# Mutating a minibinder against Bradyrhizobium DNA ligase

The target was DNA ligase (ATP) from Bradyrhizobium.

Target sequence: MFEHAAKLNFEGIISKNAQAPYRSDRNEGWWKIKTVQKGKFPVIGFIKDPTGVAALYLGKREGKDLVYMGKVGTGWSRTVSSQIRKQLDTVVSPKSKLTKPIKKPKATWVEPMFFADVEYRDITSEGLLRQSSFKGLKRK

Starting binder: SKEEKLILKFKKIAEKEVLKFIKYMKELKDDDITDDEFQSIFQRYFEPLFEEMKKYFNYSTIKSIFLFMLEIIKNN

A model of the two together, with the target as the first chain:
Amino acid sequence: MFEHAAKLNFEGIISKNAQAPYRSDRNEGWWKIKTVQKGKFPVIGFIKDPTGVAALYLGKREGKDLVYMGKVGTGWSRTVSSQIRKQLDTVVSPKSKLTKPIKKPKATWVEPMFFADVEYRDITSEGLLRQSSFKGLKRK
Amino acid sequence: SKEEKLILKFKKIAEKEVLKFIKYMKELKDDDITDDEFQSIFQRYFEPLFEEMKKYFNYSTIKSIFLFMLEIIKNN
Repeated sequence: MFEHAAKLNFEGIISKNAQAPYRSDRNEGWWKIKTVQKGKFPVIGFIKDPTGVAALYLGKREGKDLVYMGKVGTGWSRTVSSQIRKQLDTVVSPKSKLTKPIKKPKATWVEPMFFADVEYRDITSEGLLRQSSFKGLKRK
Repeated sequence: SKEEKLILKFKKIAEKEVLKFIKYMKELKDDDITDDEFQSIFQRYFEPLFEEMKKYFNYSTIKSIFLFMLEIIKNN
């Protein structure tokens, strides 16, 4: 735990600028635009935390199959975390709806009724999202 | 002074909340939490505390209390 805590960015924590806008006077943002992919994926589970959700587990429809696409654990505020939790609590399922179940003992599984908009760098050779960030939740 | 008493009050509140946070994070038992995910969880959890401190303290004082919180995490 302390290893993570030692890496905390105090400036980011106190600024209320949780998803700081792109700084117009720097070129850091151009590589994000060129390398960022966008996708909309069904939410198949989540991890609880005191503010709502700690992370979302994502799937993808491939024909009749629902395939695991990885996790997104960043990109929402405290208020949005609570809103996501309230919505997902309405569709909790006793078991995973993934065609091939995964071992995530802390997951709360859900019916794939909600879709997460995410940004990500790429997809691994195992078919998982890499460096994903949450951008929104919509019900189907 | 008034300010020193208020800093002590906030350190007491912060210690209490950090101990709860440590207990919650240990119960979570998620071995694959990334640094970015940890920061998101921490920031959401402590947002009310930091927002309240901003009403009374400058940057330097809030950073001092933040470093006190890190020390509690290190020792637990």

Nobody measured binding here; every structure and outcome was a computed prediction.

## R44D/K54F

R44D/K54F was predicted to make the binder bind far worse than the starting sequence, our first working design. On binder helix 2, Arg44 had formed a salt bridge with the target's Asp49 and lain against Thr51 and Trp76 through Arg78. Binder Lys54 had hydrogen-bonded to the backbone of target Ile14. The mutant could not be placed reliably, and the two effects were inseparable.

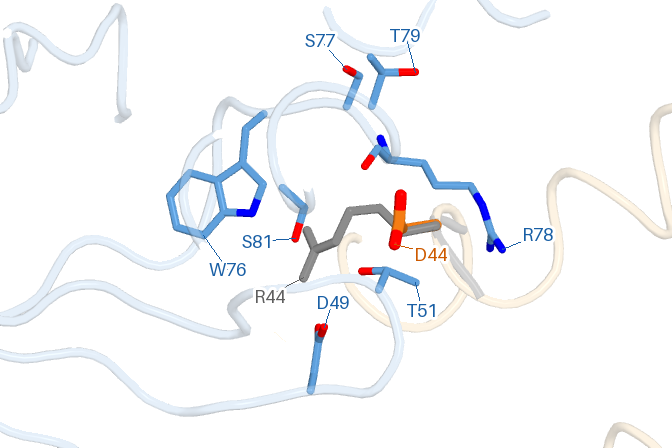
R44D overlaid on the earlier pose near target Asp49 and Arg78, with the old side chain gray, the new one orange and target residues blue. Only one of the repeated predictions is pictured each time, with dashes for its possible hydrogen bonds; some don't hold up in repeat predictions, and the text doesn't count them.

## R44Q

Edited by R44Q alone, the binder was predicted to bind far less strongly. Glutamine kept hydrogen-bonding ability but lacked arginine's charge and reach, either of which may have mattered. No dependable pose emerged.

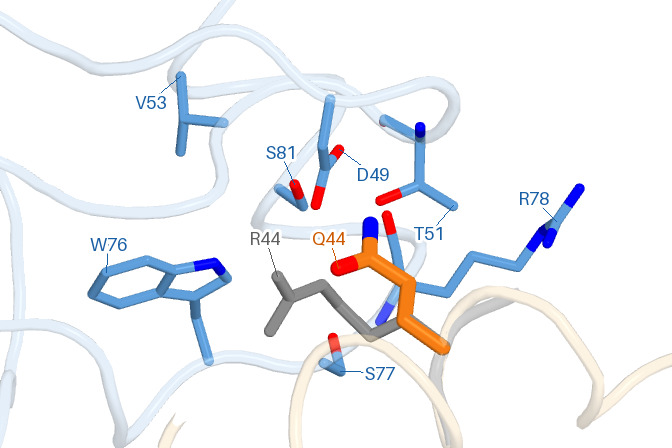
R44Q overlaid on the earlier pose, near target Asp49, Thr51 and Val53.

## E37A

With E37A, binding was expected to decrease relative to the working design. Glu37, on binder helix 2, had paired with the target's Lys71 and rested against Gly73. The mutant's placement was uncertain, but the result suggested that this spot preferred an acidic group.

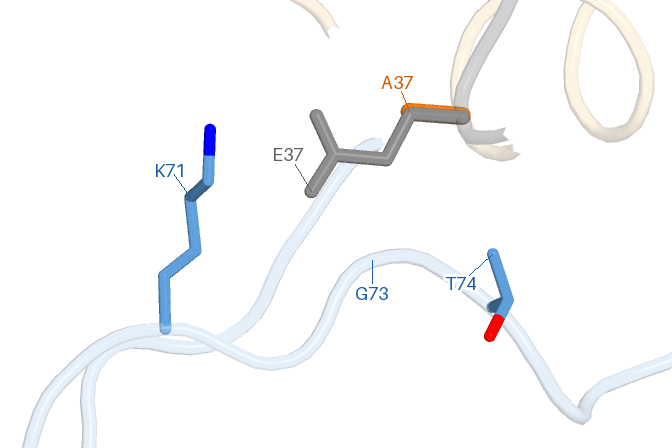
E37A overlaid on the earlier pose, near target Lys71 and Gly73.

## R44K

R44K made predicted binding far worse, with no trustworthy pose. Lysine kept the positive charge, so charge alone was apparently insufficient. Arginine's flat guanidinium group, able to donate several hydrogen bonds, probably fitted this site better.

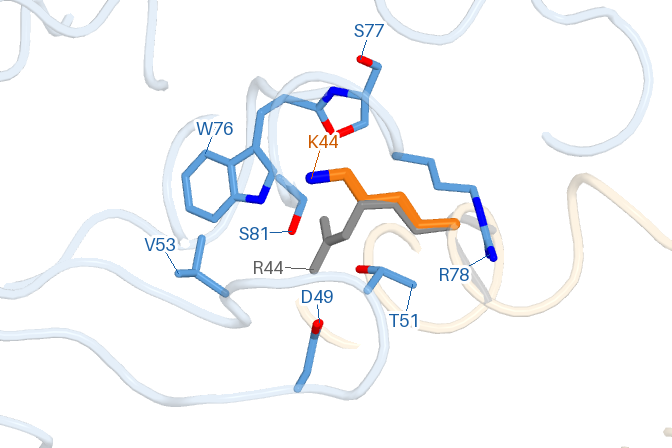
R44K overlaid on the earlier pose, near target Asp49 and Trp76.

## L28W

Carrying L28W, the binder was predicted to bind about as strongly as before. On binder helix 1, leucine had only grazed the target, whereas tryptophan settled against its Ile47 and Ala54. Binder Arg44 also traded contacts. The extra bulk brought no clear benefit and was not kept.

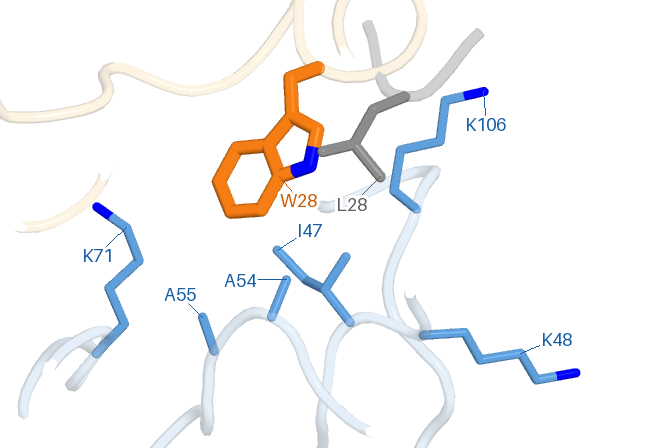
L28W beside target Ile47 and Ala54.

## E37L/R44D

For E37L/R44D, binding was expected to fall far below the working design's. Both binder positions gave up side chains that had formed salt bridges, to the target's Lys71 and Asp49. The pose was unresolved, though losing Arg44 could plausibly have explained the drop alone.

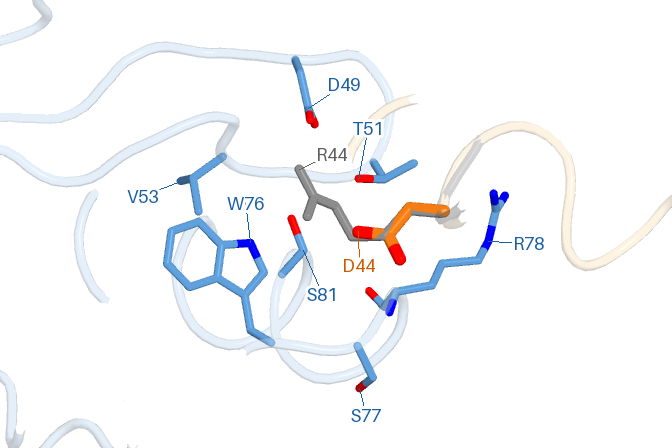
R44D overlaid on the earlier pose, near target Asp49 and Arg78.

## R44Q/F66L

R44Q/F66L was predicted to make binding far worse, and left the binder's placement uncertain. Phe66, on binder helix 3, had nestled against the target's hydrophobic Leu8, Phe10 and Ile13. Since R44Q was already very costly alone, this said little about leucine there.

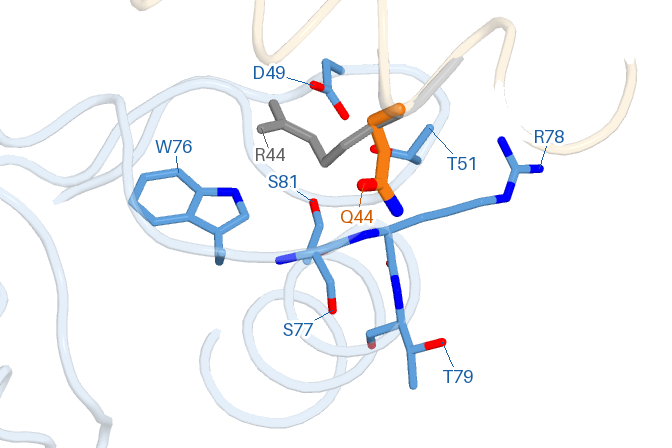
R44Q overlaid on the earlier pose, near target Thr51 and Arg78.

## E37K

With E37K, the binder was predicted to bind much less strongly. No reliable complex emerged, but a positive side chain had replaced the partner of target Lys71. Repulsion may explain why this cost more than alanine had.

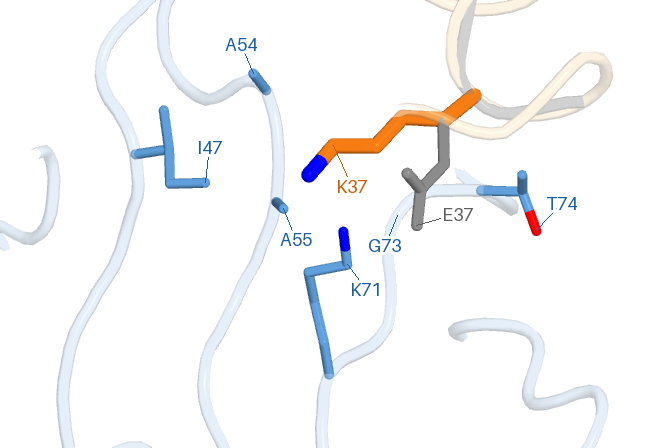
E37K overlaid on the earlier pose, near target Lys71 and Gly73.

## Y24E

Once Y24E was introduced, binding was expected to decrease sharply. Tyr24, on binder helix 1, had hydrogen-bonded to the target's Lys48 backbone and leaned on Asp49 and Pro50. An acid may have been unwelcome beside that aspartate, though there was no firm pose to check.

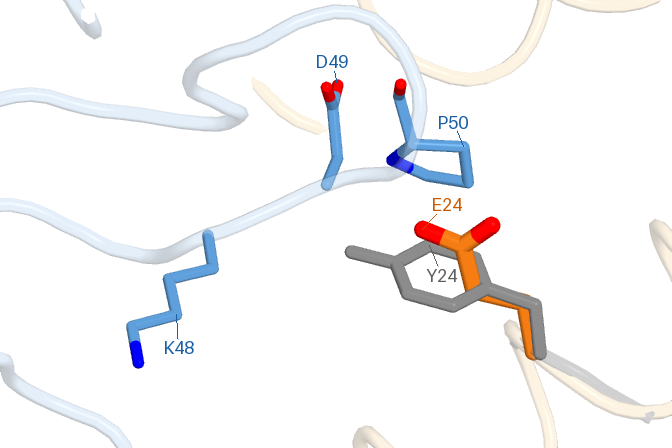
Y24E overlaid on the earlier pose, near target Lys48, Asp49 and Pro50.

## L70K

L70K made the binder bind better in the prediction, and it entered the working design. On binder helix 3, leucine had touched the target's Ala5. Lysine kept that contact, reached Ala6 and hydrogen-bonded to its backbone, so a long chain with a polar tip seemed to suit this target helix. Meanwhile, binder Arg44 switched a backbone hydrogen bond from target Val53 to Ala54 and lost its Asp49 salt bridge, which thus appeared dispensable.

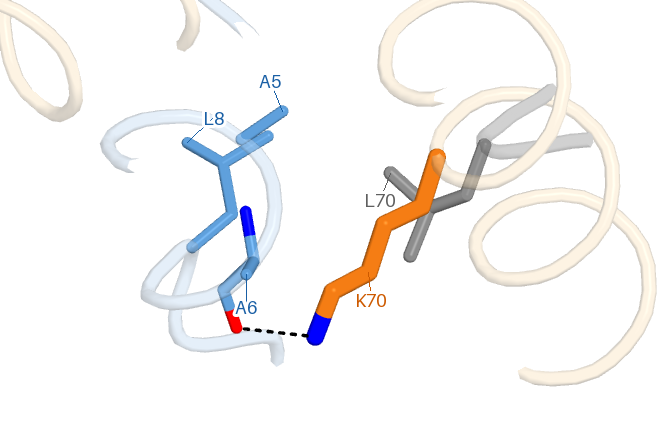
L70K beside target Ala5, Ala6 and Leu8.

## E27R/E47Y

Edited by E27R/E47Y, the binder was predicted to bind far less strongly. Its Glu27 backbone, in helix 1, had hydrogen-bonded to target Lys106, and its Glu47, in helix 2, had lain against target Arg78. Removing two acids near positive residues may have hurt, but the pose was uncertain and neither mutation was tested alone.

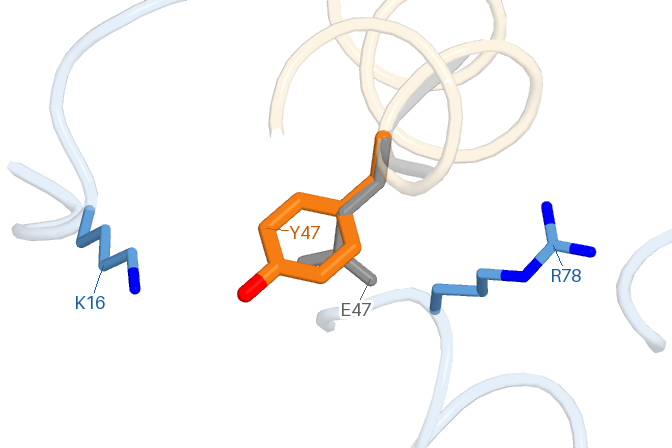
E47Y overlaid on the earlier pose, near target Lys16 and Arg78.

## R44K

When R44K was tried alongside Lys70, binding was expected to drop far below the working design's, with no settled pose. Binder Arg44 already lacked its salt bridge here, which pointed instead to its backbone hydrogen bonding and its fit along target Trp76 through Arg78.

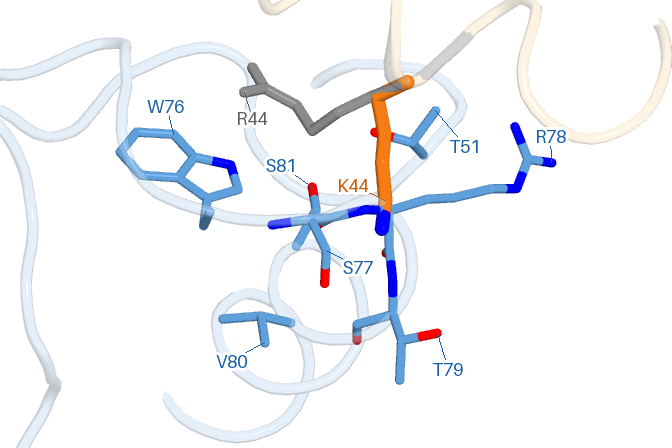
R44K overlaid on the earlier pose, near target Trp76, Ser77 and Arg78.

## I33T

I33T was predicted to make the binder bind better, and it was carried forward. In the loop before binder helix 2, threonine kept the backbone hydrogen bond to target His4 but gave up isoleucine's packing against it. The contacts did not explain the gain.

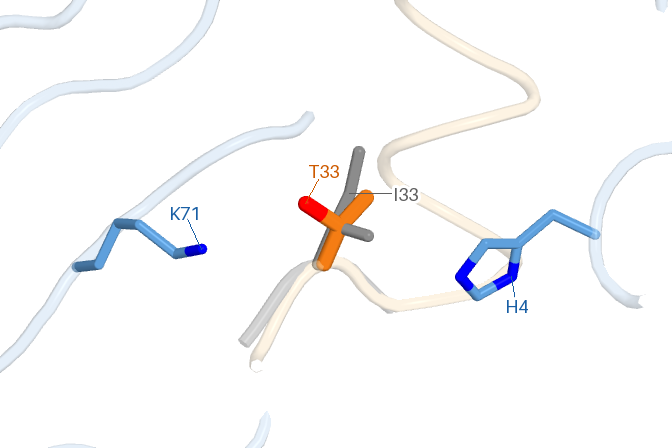
I33T beside target His4 and Lys71.

## I22V

With I22V, the binder was predicted to bind about as strongly, and the working design stood. Both side chains, on binder helix 1, touched target Met1, so isoleucine's extra carbon seemed unimportant.

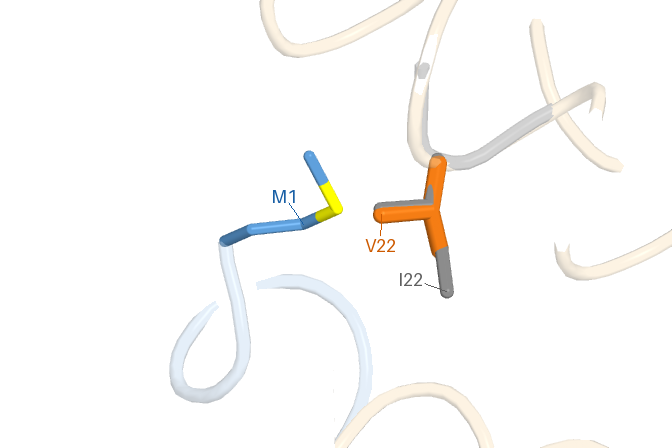
I22V beside target Met1.

## E15K/K29E

For E15K/K29E, binding was expected to stay roughly level. Position 15, on binder helix 1, had no lasting target contact either way. In the binder's loop, Glu29 newly touched target Met1 and hydrogen-bonded to His4. Added contacts did not guarantee a gain, and neither mutation was kept.

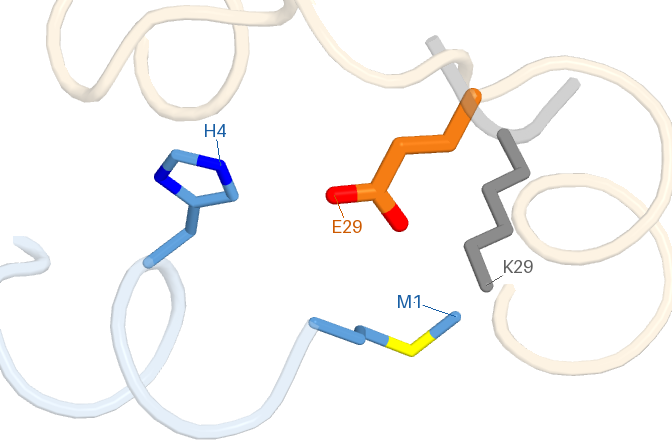
K29E beside target Met1 and His4.

## Y24L/S40G

Y24L/S40G made predicted binding far better, and both mutations joined the working design. Binder Leu24 kept a nonpolar contact with target Pro50 but lost tyrosine's hydrogen bond. On binder helix 2, Ser40 had rested against target Thr74, whereas glycine only brushed Gly73 and Thr74. Nearby, binder Asp36 and Glu37 gained packing against target Thr74 and Lys71, respectively. Removing a side chain may have let the helix sit closer, although neither mutation could claim the credit alone.

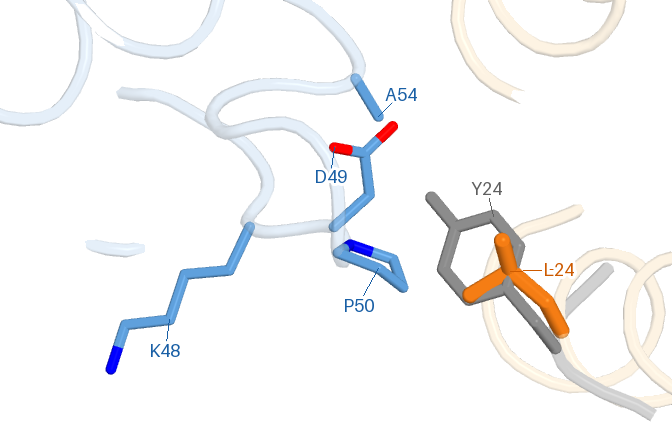
Y24L beside target Lys48, Asp49 and Pro50.

## I22V

Given I22V in this new background, the binder was predicted to bind about as strongly as without it. Either residue only skimmed target Met1, and isoleucine stayed.

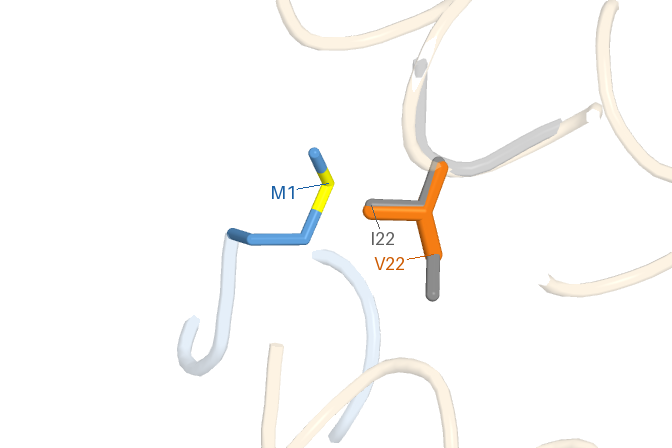
I22V near target Met1.

## G40A

Once G40A was introduced, binding was expected to decrease steeply. The added methyl group pressed against target Thr74, while binder Leu24 left target Pro50 and binder Asp30 lost its salt bridge with target Lys71. This suggested that even a small side chain at position 40 disturbed how the binder sat.

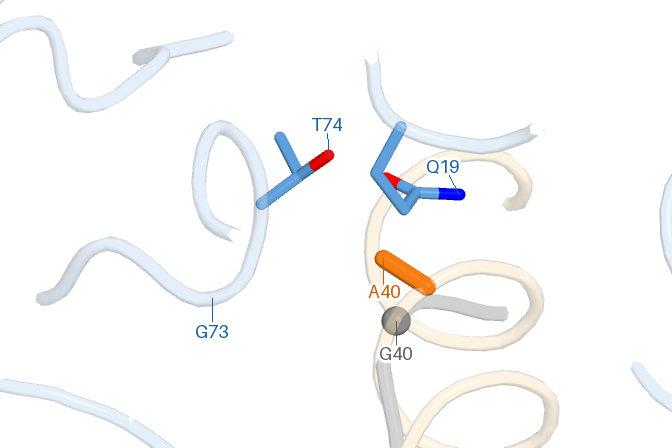
G40A beside target Gly73 and Thr74.

## E37D/K74S

E37D/K74S made little difference to predicted binding and was not kept. Binder Asp37 lost the salt bridge to target Lys71 but hydrogen-bonded to the Gly73 backbone. On binder helix 3, Ser74 gave up most of lysine's contact with target Phe2, Ala5 and Ala6. In this pairing, at least, a shorter acid seemed adequate without the bridge.

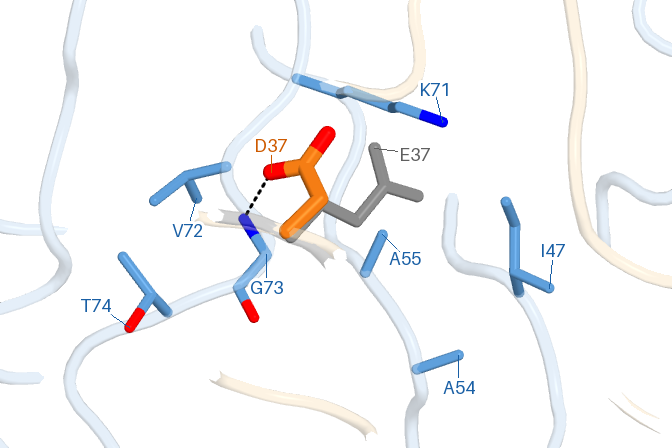
E37D beside target Lys71 and Gly73.

## Y24L/I33T/S40G/L70K

The best design overall carried Y24L/I33T/S40G/L70K. It was predicted to bind far better than the starting binder, and its interface was modelled with confidence.

Final binder: SKEEKLILKFKKIAEKEVLKFIKLMKELKDDDTTDDEFQGIFQRYFEPLFEEMKKYFNYSTIKSIFLFMKEIIKNN

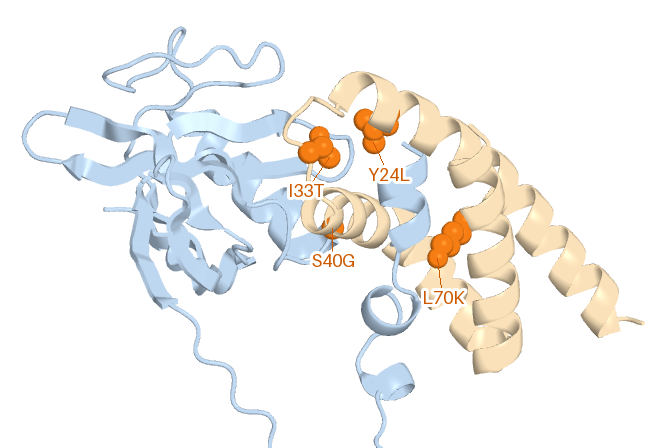
The whole final complex, with the target pale blue, the binder pale orange and the side chains changed from the start as orange spheres.

So what did this target want? The predictions favored a binder helix 2 with arginine at 44, lying along target Trp76 through Arg78, an acid at 37 near target Lys71 and Gly73, and glycine at 40 opposite target Thr74. Binder Phe38, Phe42, Phe50 and Phe66 covered the target's hydrophobic patch around Leu8 and Ile13, though none was tested alone.

Around that core, the predictions favored lysine at binder position 70, reaching the target's backbone, threonine at 33 and, at least together with Gly40, leucine at 24 against target Pro50. They disfavored replacing the binder's Arg44, even with lysine, putting alanine or lysine at 37, placing glutamate at 24, combining E27R with E47Y, and adding so much as a methyl group at 40.